Mutating an antibody Fv against a TRAF6-like protein from Hydra

The target is TNF receptor-associated factor 6-A-like from Hydra vulgaris, and the sequence used here may represent just one domain of it.

Target sequence: MESLDAEKFGGFDVHFLQELSDDHECPICKLALRKPILTKCGHRLCLSCSEEMRKRKNGVLVCPLDNTNLKPEQTFRDKAIERAVLQLKVKCNNFLKSCQWTGELKRIDV

The site is made mostly of loops, notably around Pro27 and from Val60 to Lys71. Helices contribute Asp22, Asp23 and Met53, and strands supply Gly42 and His43. The binder is an antibody Fv, the paired variable domains of a heavy chain (HC) and a light chain (LC).

Starting design: VH: QVQLKQSDAELVKPGASVKISCKASGYIFSNSNVHWVKQKPEQGLDWIGYIRISNGEAKYNEKFKDKVTLTADKSSSTASMHLNSLTSEDSAVYFCKRIELGEEYWGQGTTLTVSS VL: DILMTQSHKFMSTSVGDRVSITCKASQDVDTNVAWYQQKPGRSPKVLIYSASLRQTGVPDRFTGSGSGTDFTLTISNVQSEDLTDYFCQQLEYDPRTFGVGTKLELK

Predicted starting complex, target first:
């Protein structure tokens, strides 16, 4: 069950009505960006994916697409991309079976 | 497994232009950058620049800005480096490189020989 | 441009020895330094990133250290396949410059 709750690990695993833009996909989890951060090298990760990488690499965050280290002050929450992803149109996970709901991702819990 | 295949060695005359290609296969993330590196015999490595496949944005080492043009074809996962007005100083092995999930993948290198 | 200086172009060693290859940056690059190995006719292979983190599949005998301007790649228990070229690279600032390399040779 997908949720907007803050503690979910990884990106959104949902059915989008449109092809997901490359700028909206996390390279680590391969899902739509959840709480994206922007790196100084211009790449985006889910916040939770960046935190997991830091655990695995002894506190060091390294951009998975550029191999540069990223200090905390070199990453920023990307609210514009967060809003863009939450506005993408999705359908419920059981759309082909019985559920007919479609709507913006931000409304999936409603 | 990501693999990078570069175009074959080139023998060209001074003043000509050449295109060196780098095609990726396997799982790749289109927002990763393709970096290009020059290596002359008995010399170190020079970072040329990179291009982002997804949107064609390129960044150049100023040393190469007037010599090199980087292009990308997203549909074929191919990056290309165009070198113009070739001289003997351009004779080198040229490598492409990508980073996917923290792993570096290098092409096999393309030897360019500029000879009269 | 950041100059990366490897003070020795050539170093002699014996199999089984411990050798340290140094690299000095012309200004502070924090820990954003990688070390590469390159065998003749082959592409470079990353050994160390972020100054001290070993790349997957790289033997434990390779260790990196340093921060700021002074960086070291240490090879313990040198093997015959280690007798090749080593380059440092800084990734903190563009252009992402390399050292000129150090060739490790049999004594």
């Amino acid at each position: 069950m997908e949720s907007l709750d803050a503690e979910k690990f990884g990106g959104f695993d949902v059915h989008f009505l449109q092809e997901l833009s490359d700028d909206h996909e996390c390279p680590i989890c391969k899902l739509a960006l959840r709480k994206p951060i922007l790196t100084k090298c211009g790449h985006r990760l889910c916040l939770s994916c960046s935190e997991e990488m830091r655990k695995r690499k002894n506190g060091v965050l390294v951009c998975p697409l550029d191999n540069t280290n990223l200090k905390p002050e070199q990453t920023f929450r990307d609210k514009a991309i967060e809003r863009a992803v939450l506005q993408l149109k999705v359908k419920c996970n059981n759309f082909l079976k019985s559920c007919q709901w479609t709507g913006e991702l931000k409304r999936i819990d409603v | 497994q990501v693999q990078l295949k570069q175009s074959d060695a080139e023998l060209v005359k001074p003043g000509a232009s050449v295109k060196i290609s780098c095609k990726a296969s396997g799982y790749i993330f289109s927002n990763s950058n393709v970096h290009w590196v020059k290596q002359k015999p008995e010399q170190g490595l020079d970072w040329i620049g990179y291009i982002r496949i997804s949107n064609g944005e390129a960044k150049y080492n100023e040393k190469f800005k007037d010599k090199v043009t980087l292009t990308a074809d997203k549909s074929s996962s191919t990056a290309s480096m165009h070198l113009n007005s070739l001289t003997s100083e351009d004779s080198a092995v040229y490598f492409c490189k990508r980073i996917e999930l923290g792993e570096e993948y290098w092409g096999q290198g393309t030897t360019l020989t500029v000879s009269s | 441009d950041i100059l990366m200086t490897q003070s020795h172009k050539f170093m002699s060693t014996s199999v089984g020895d411990r050798v340290s290859i140094t690299c000095k940056a012309s200004q502070d690059v924090d820990t954003n330094v990688a070390w590469y190995q390159q065998k003749p006719g082959r592409s470079p292979k990353v050994l160390i990133y972020s100054a001290s983190l070993r790349q997957t599949g790289v033997p434990d005998r390779f260790t990196g250290s340093g921060s700021g301007t002074d960086f070291t790649l240490t090879i313990s228990n040198v093997q015959s396949e280690d007798l090749t070229d080593y380059f440092c690279q800084q990734l903190e600032y563009d252009p992402r410059t390399f050292g000129v390399g150090t060739k490790l040779e049999l004594k």

Numbering is sequential along each chain. Binder residues carry HC or LC, and residues without a prefix belong to the target. Each mutant is made from, and compared with, the best design so far, called the incumbent. All structures and binding outcomes here are computed, with no measured affinities behind them.

Problem: What does HC p.Ile99Phe, in CDR-H3, do to the starting design?

Solution: The mutant is a poorer predicted binder. HC Phe99 lies against target Leu65, Asp66 and Asn67, just as the isoleucine does. Elsewhere, though, hydrogen bonds disappear between the HC Gly102 backbone and Asn67, and between HC Asn31 and the Asp22 backbone. The larger, flat ring may fit only by nudging other parts of the interface out of line. The isoleucine stays.

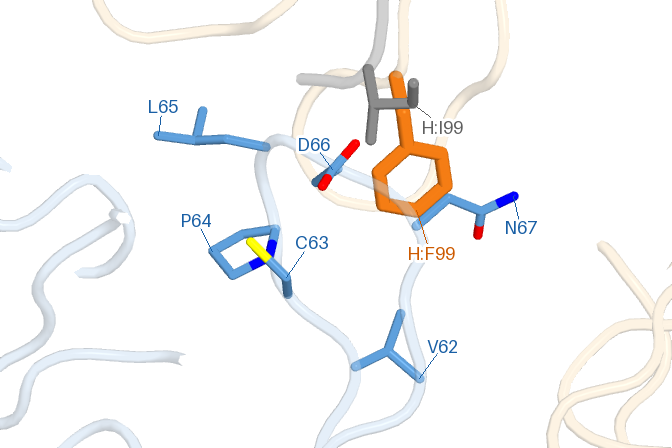
HC p.Ile99Phe beside target Leu65, Asp66 and Asn67, with the old side chain gray, the new one orange and target residues blue. These views use one predicted model apiece and draw its polar contacts as dashes; the discussion ignores those that don't recur across predictions.

Problem: How does HC p.Phe29Pro, in CDR-H1, compare?

Solution: Predicted binding is about the same. HC Phe29 rests against target Glu25, Pro27 and Leu65, whereas proline only grazes Lys30, and HC Tyr27 loses its own contact with that lysine. The contacts do not explain why giving up so much aromatic surface costs so little. The starting design remains the incumbent.

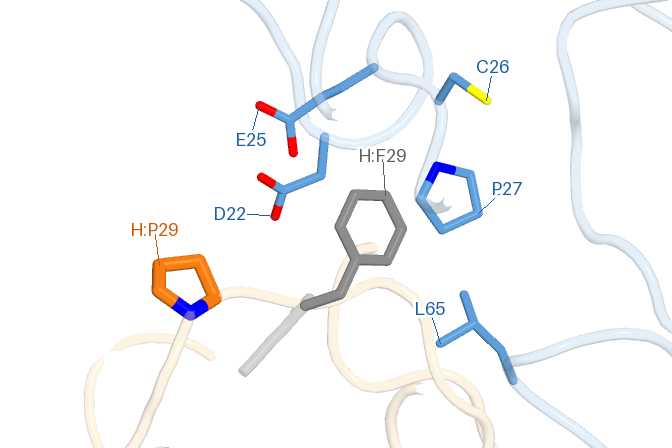
HC p.Phe29Pro with target Glu25, Pro27 and Leu65.

Problem: What follows from HC p.Gly102Phe, in CDR-H3?

Solution: Predicted affinity is higher. HC Gly102 binds through its backbone, hydrogen bonding to target Asn67 and to the backbone of Pro64. Phenylalanine keeps those bonds and adds a ring that settles among Met53, Lys57, Val62, Cys63 and Pro64. This patch is largely nonpolar, counting the hydrocarbon stem of the lysine, so covering it probably accounts for the gain. The mutant becomes the incumbent.

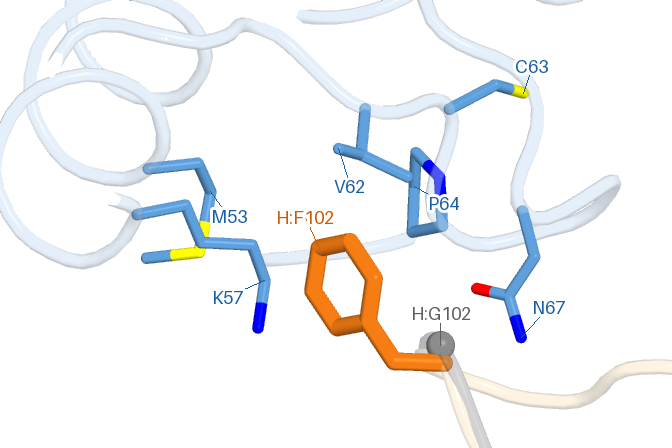
HC p.Gly102Phe with target Met53, Lys57, Val62, Cys63 and Pro64.

Problem: With HC Phe102 in place, what is the effect of HC p.Val34Thr in CDR-H1?

Solution: Predicted affinity is essentially unchanged. Neither side chain makes a lasting contact with the target, and the two are similar in shape. HC Arg52 loses its hydrogen bond to the backbone of target Gly42, apparently at little cost. The valine is kept.

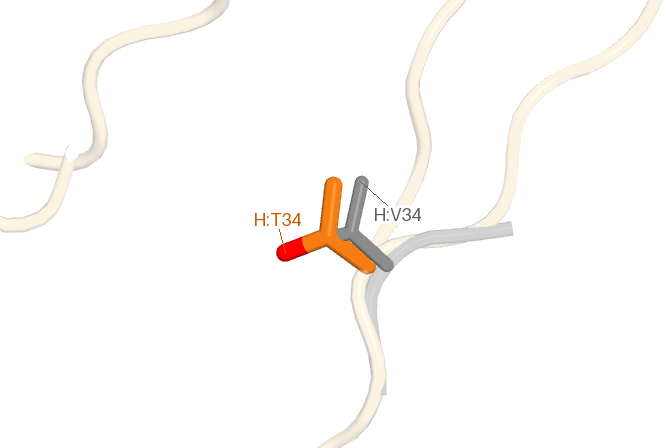
HC p.Val34Thr, with no target residue near enough to be drawn.

Problem: How does the framework mutation LC p.Tyr49Met fare?

Solution: The modelled interface deteriorates. LC Tyr49 hydrogen bonds to target Lys57 and leans on Val62, while methionine gives up these contacts and touches Asn67 instead. New hydrogen bonds to Thr68, from LC Asn32 and the LC Leu91 backbone, do not make up the difference. Tyrosine probably suits this spot because it offers a ring for the valine and a hydroxyl for the lysine. It stays.

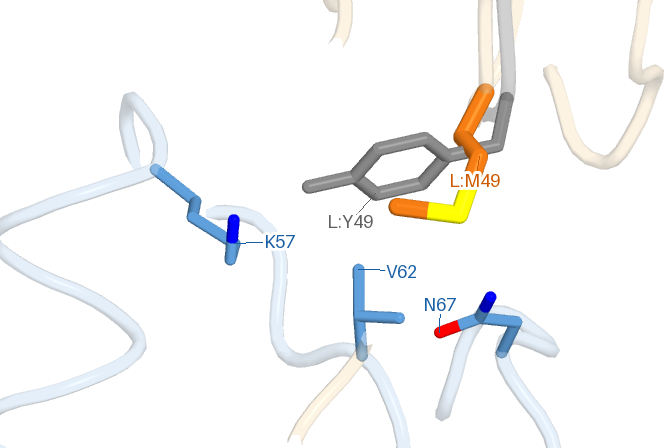
LC p.Tyr49Met with target Lys57, Val62 and Asn67.

Problem: What happens next door, with LC p.Ser50Met in CDR-L2?

Solution: Predicted binding is far weaker. LC Ser50 hydrogen bonds to target Asn69 in the incumbent, but the mutant cannot be placed on the target with confidence, so there are no new contacts to read. Methionine lacks the hydroxyl and is much longer, and crowding is a plausible, unconfirmed cause. The mutation is dropped.

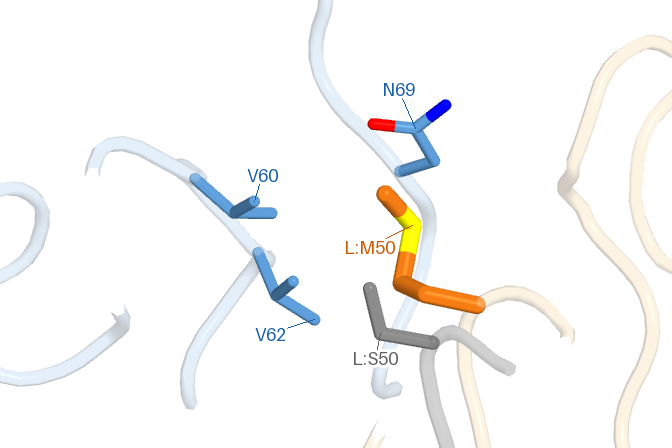
LC p.Ser50Met with target Val60, Val62 and Asn69.

Problem: Where does HC p.Ser30Asp, in CDR-H1, leave the design?

Solution: This mutation is expected to reduce affinity. The HC Ser30 hydroxyl hydrogen bonds to target Asp22. Aspartate forfeits that bond and puts a negative charge beside another, so repulsion is the likely penalty. The serine is retained.

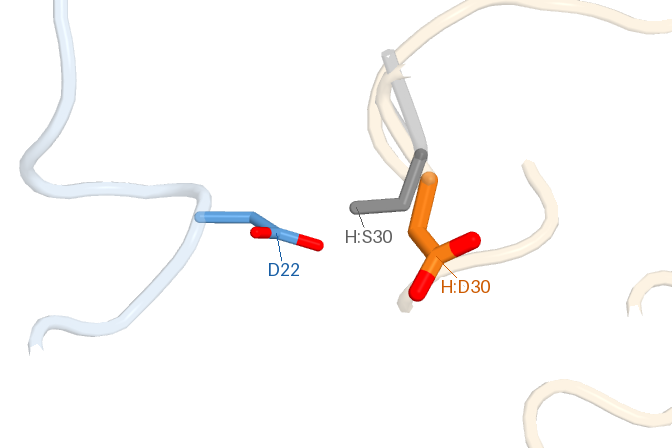
HC p.Ser30Asp with target Asp22.

Problem: What comes of HC p.Leu101Ile, in CDR-H3?

Solution: Predicted affinity is lower. Both residues hydrogen bond to target Pro64, backbone to backbone, but leucine contacts Ile28 while isoleucine contacts Pro27. HC Tyr27 also loses its hydrogen bond and packing with Lys30. Isoleucine is just as nonpolar but branches nearer the backbone, which suggests that leucine's shape is what lets it reach Ile28. Leucine stays.

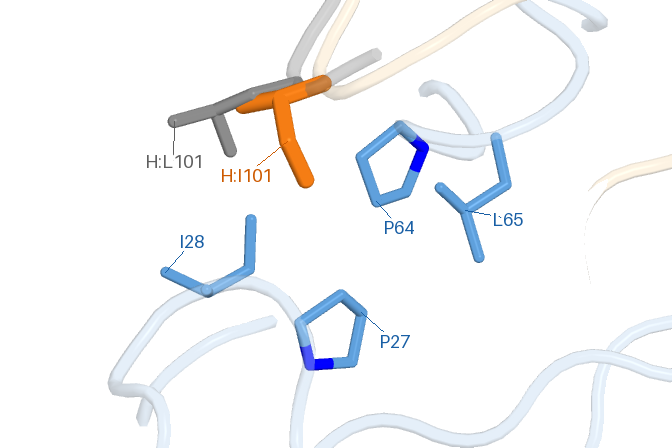
HC p.Leu101Ile with target Pro27, Ile28 and Pro64.

Problem: How does the interface respond to LC p.Asn32Asp, in CDR-L1?

Solution: The result is a poorer predicted binder. LC Asn32 sits against target Thr68 and Asn69 and hydrogen bonds to the Asn69 backbone. Aspartate preserves all this and adds a hydrogen bond to Thr68, although HC Tyr27 comes away from Lys30. The local contacts do not account for the decline, but pulling a charged group out of water may cost more than the new bond repays. The incumbent stands.

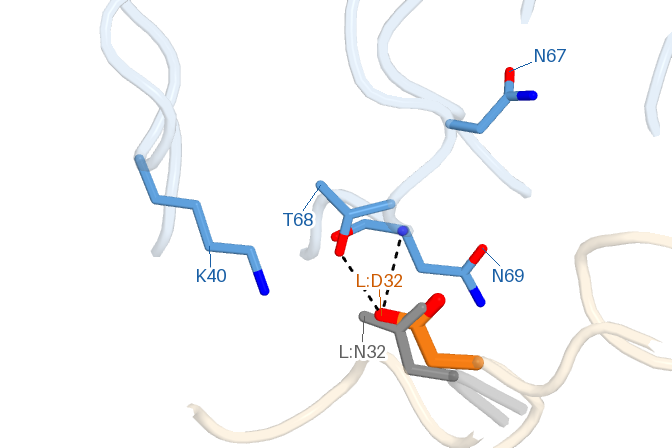
LC p.Asn32Asp with target Thr68 and Asn69.

Problem: What does HC p.Asn33Glu, in CDR-H1, bring?

Solution: The modelled interface improves. HC Asn33 only brushes target Cys41 and His43, while the longer glutamate hydrogen bonds to His43. There are apparent costs: the new carboxylate lies near the like-charged Asp66, the salt bridges from LC Arg96 to Asp66 and LC Glu92 to Lys71 vanish, and HC Tyr27 loses its hydrogen bond to Lys30. The histidine bond may outweigh these, though the contacts alone would not foretell it. This mutant, with HC Glu33 and HC Phe102, is the new incumbent.

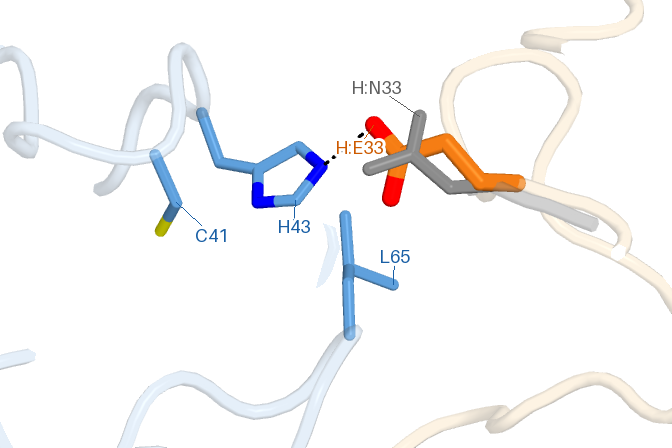
HC p.Asn33Glu with target Cys41, His43 and Leu65.

Problem: On this background, what does HC p.Phe102Ala do in CDR-H3?

Solution: Predicted binding is weaker. Alanine keeps the backbone hydrogen bonds to target Pro64 and Asn67 but loses the packing against Met53, Lys57, Val62, Cys63 and Pro64. A hydrogen bond gained between LC Ser50 and Asn69 does not compensate. Glycine and alanine both trail phenylalanine while making the same backbone bonds, which points to the ring as the source of its advantage. Phenylalanine is kept.

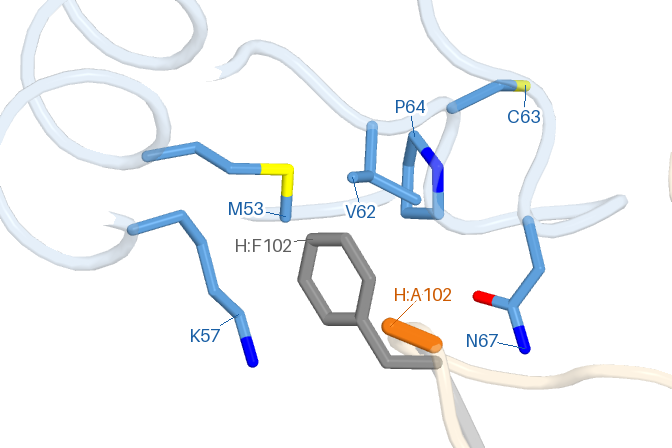
HC p.Phe102Ala with target Met53, Lys57, Val62, Cys63 and Pro64.

Problem: How does HC p.Tyr27His, in CDR-H1, turn out?

Solution: Predicted affinity holds roughly level. HC Tyr27 lies against target Lys30, and the smaller histidine has no persistent partner. The tyrosine contact has come and gone in earlier mutants, so it may be a loose one that contributes little. The incumbent is unchanged.

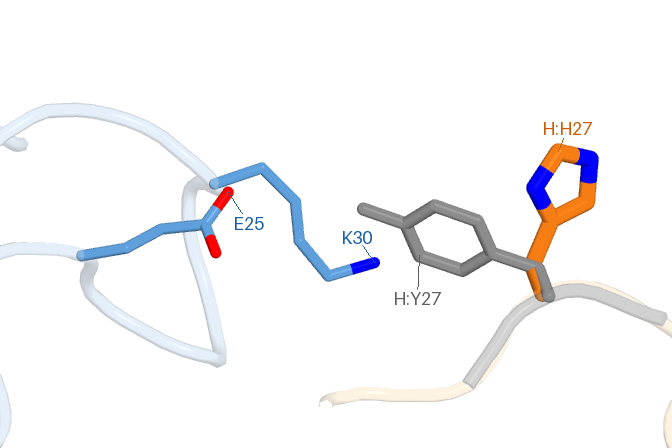
HC p.Tyr27His with target Glu25 and Lys30.

Problem: What is the outcome of HC p.Leu101Asp, in CDR-H3?

Solution: The mutation is expected to reduce affinity. Aspartate keeps the backbone bond to target Pro64 and forms a salt bridge with Lys30, but gives up leucine's contact with Ile28. Isoleucine loses that contact too, so the nonpolar fit against Ile28 seems to be worth more than this charge pair. Leucine again stays.

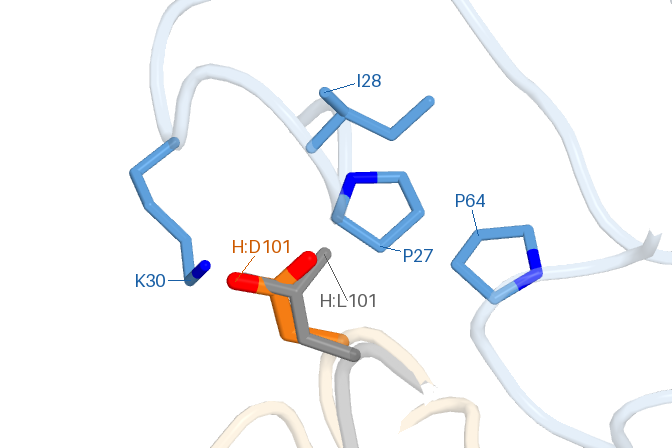
HC p.Leu101Asp with target Ile28, Lys30 and Pro64.

Problem: What about HC p.Tyr27Pro, in CDR-H1?

Solution: The mutant is a comparable predicted binder. Proline, like histidine, lets go of target Lys30 and finds no stable contact in its place. With such different replacements tolerated, this position appears to matter little to the interface. The tyrosine carries forward.

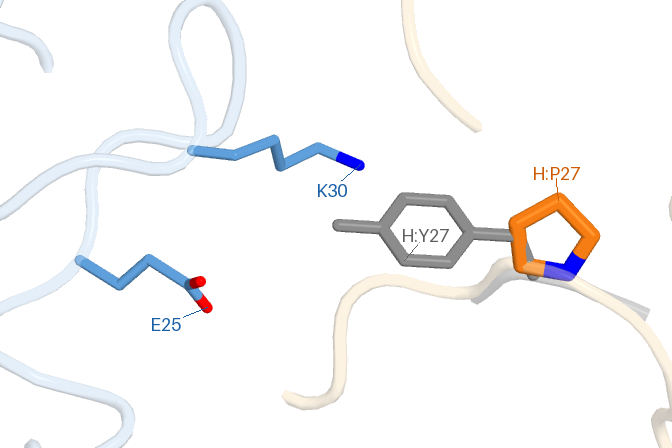
HC p.Tyr27Pro with target Glu25 and Lys30.

Problem: How does HC p.Ile99Pro affect the design through CDR-H3?

Solution: Predicted affinity is much lower. HC Ile99 fits against target Leu65, Asp66 and Asn67, whereas the proline mutant yields no reliable model of the complex. Proline removes a backbone NH and restricts the chain, so it may distort the loop that presents HC Leu101 and HC Phe102, besides losing isoleucine's shape. It is not adopted.

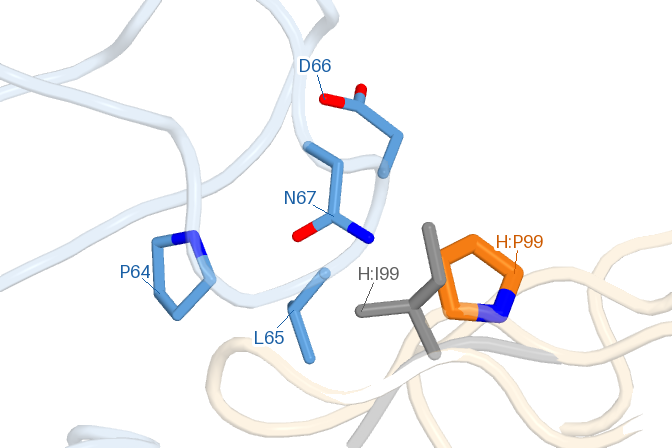
HC p.Ile99Pro with target Leu65, Asp66 and Asn67.

Problem: And HC p.Ile99Asn, at the same position?

Solution: The modelled interface deteriorates sharply. Asparagine still touches target Leu65 and Asp66 but no longer Asn67. Elsewhere HC Ser54 gains contact with Asp22, and HC Tyr27 leaves Lys30. These shifts look small for so large a drop, but a polar amide with no hydrogen bond to the target may be costly to bury. Together with phenylalanine and proline, this suggests that both isoleucine's shape and its nonpolar character count. It stays.

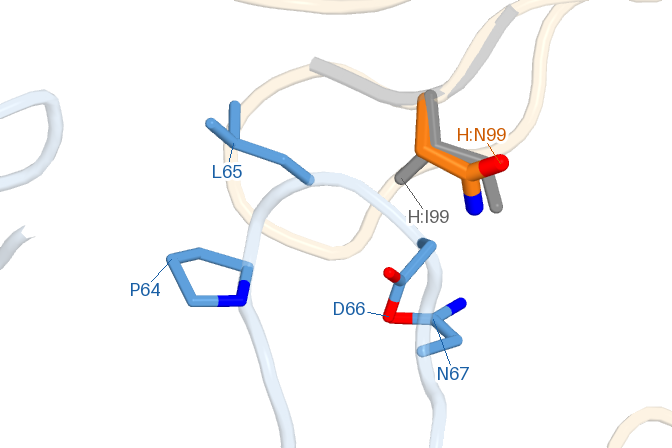
HC p.Ile99Asn with target Leu65, Asp66 and Asn67.

Problem: What results from LC p.Thr31Ser, in CDR-L1?

Solution: Predicted binding is much as before. LC Thr31 hydrogen bonds to target Asn69, which the serine merely skims. LC Ser50 picks up a hydrogen bond to the same asparagine, so one hydroxyl may be standing in for another. The threonine is kept.

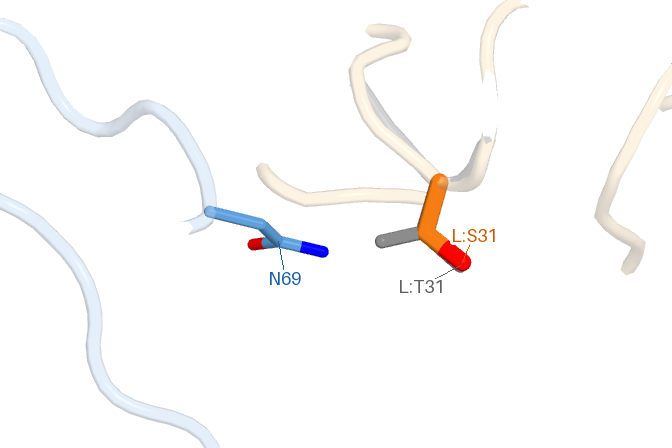
LC p.Thr31Ser with target Asn69.

The best design overall carries HC p.Asn33Glu/p.Gly102Phe and the original LC. It is a far better predicted binder than the starting design, though its modelled interface is only moderately confident.

Final design: VH: QVQLKQSDAELVKPGASVKISCKASGYIFSNSEVHWVKQKPEQGLDWIGYIRISNGEAKYNEKFKDKVTLTADKSSSTASMHLNSLTSEDSAVYFCKRIELFEEYWGQGTTLTVSS VL: DILMTQSHKFMSTSVGDRVSITCKASQDVDTNVAWYQQKPGRSPKVLIYSASLRQTGVPDRFTGSGSGTDFTLTISNVQSEDLTDYFCQQLEYDPRTFGVGTKLELK

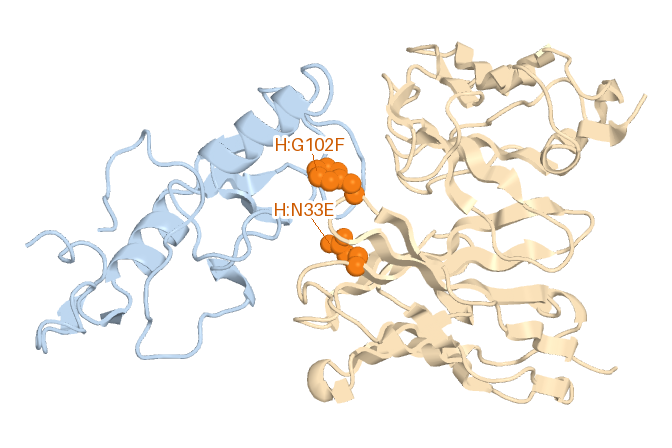
The whole final complex, with the target pale blue, the binder pale orange and the side chains that differ from the start as orange spheres.

For this target, the predictions favor well-fitted nonpolar side chains in CDR-H3: isoleucine at HC 99 against Leu65 to Asn67, leucine at HC 101 against Ile28, and phenylalanine at HC 102 over the patch around Met53, Val62 and Pro64. Backbone hydrogen bonds to Pro64 and Asn67 accompany this packing.

Around that core they favor specific polar partners: glutamate at HC 33 for His43, serine at HC 30 for Asp22, tyrosine at LC 49 for Lys57 and Val62, and small serine at LC 50 and neutral asparagine at LC 32 near Asn69. HC Asn31, HC Arg52, HC Lys74, LC Asp30 and LC Glu92 also make polar contacts, but their importance is untested. HC 27, HC 29, HC 34 and LC 31 tolerate the replacements tried.

The predictions argue against aspartate beside Asp22, a long side chain at LC 50, methionine at LC 49, a small residue at HC 102, and changes of shape or polarity at HC 99 and HC 101. A new salt bridge or hydrogen bond is not enough on its own, as aspartate shows at HC 101 and LC 32.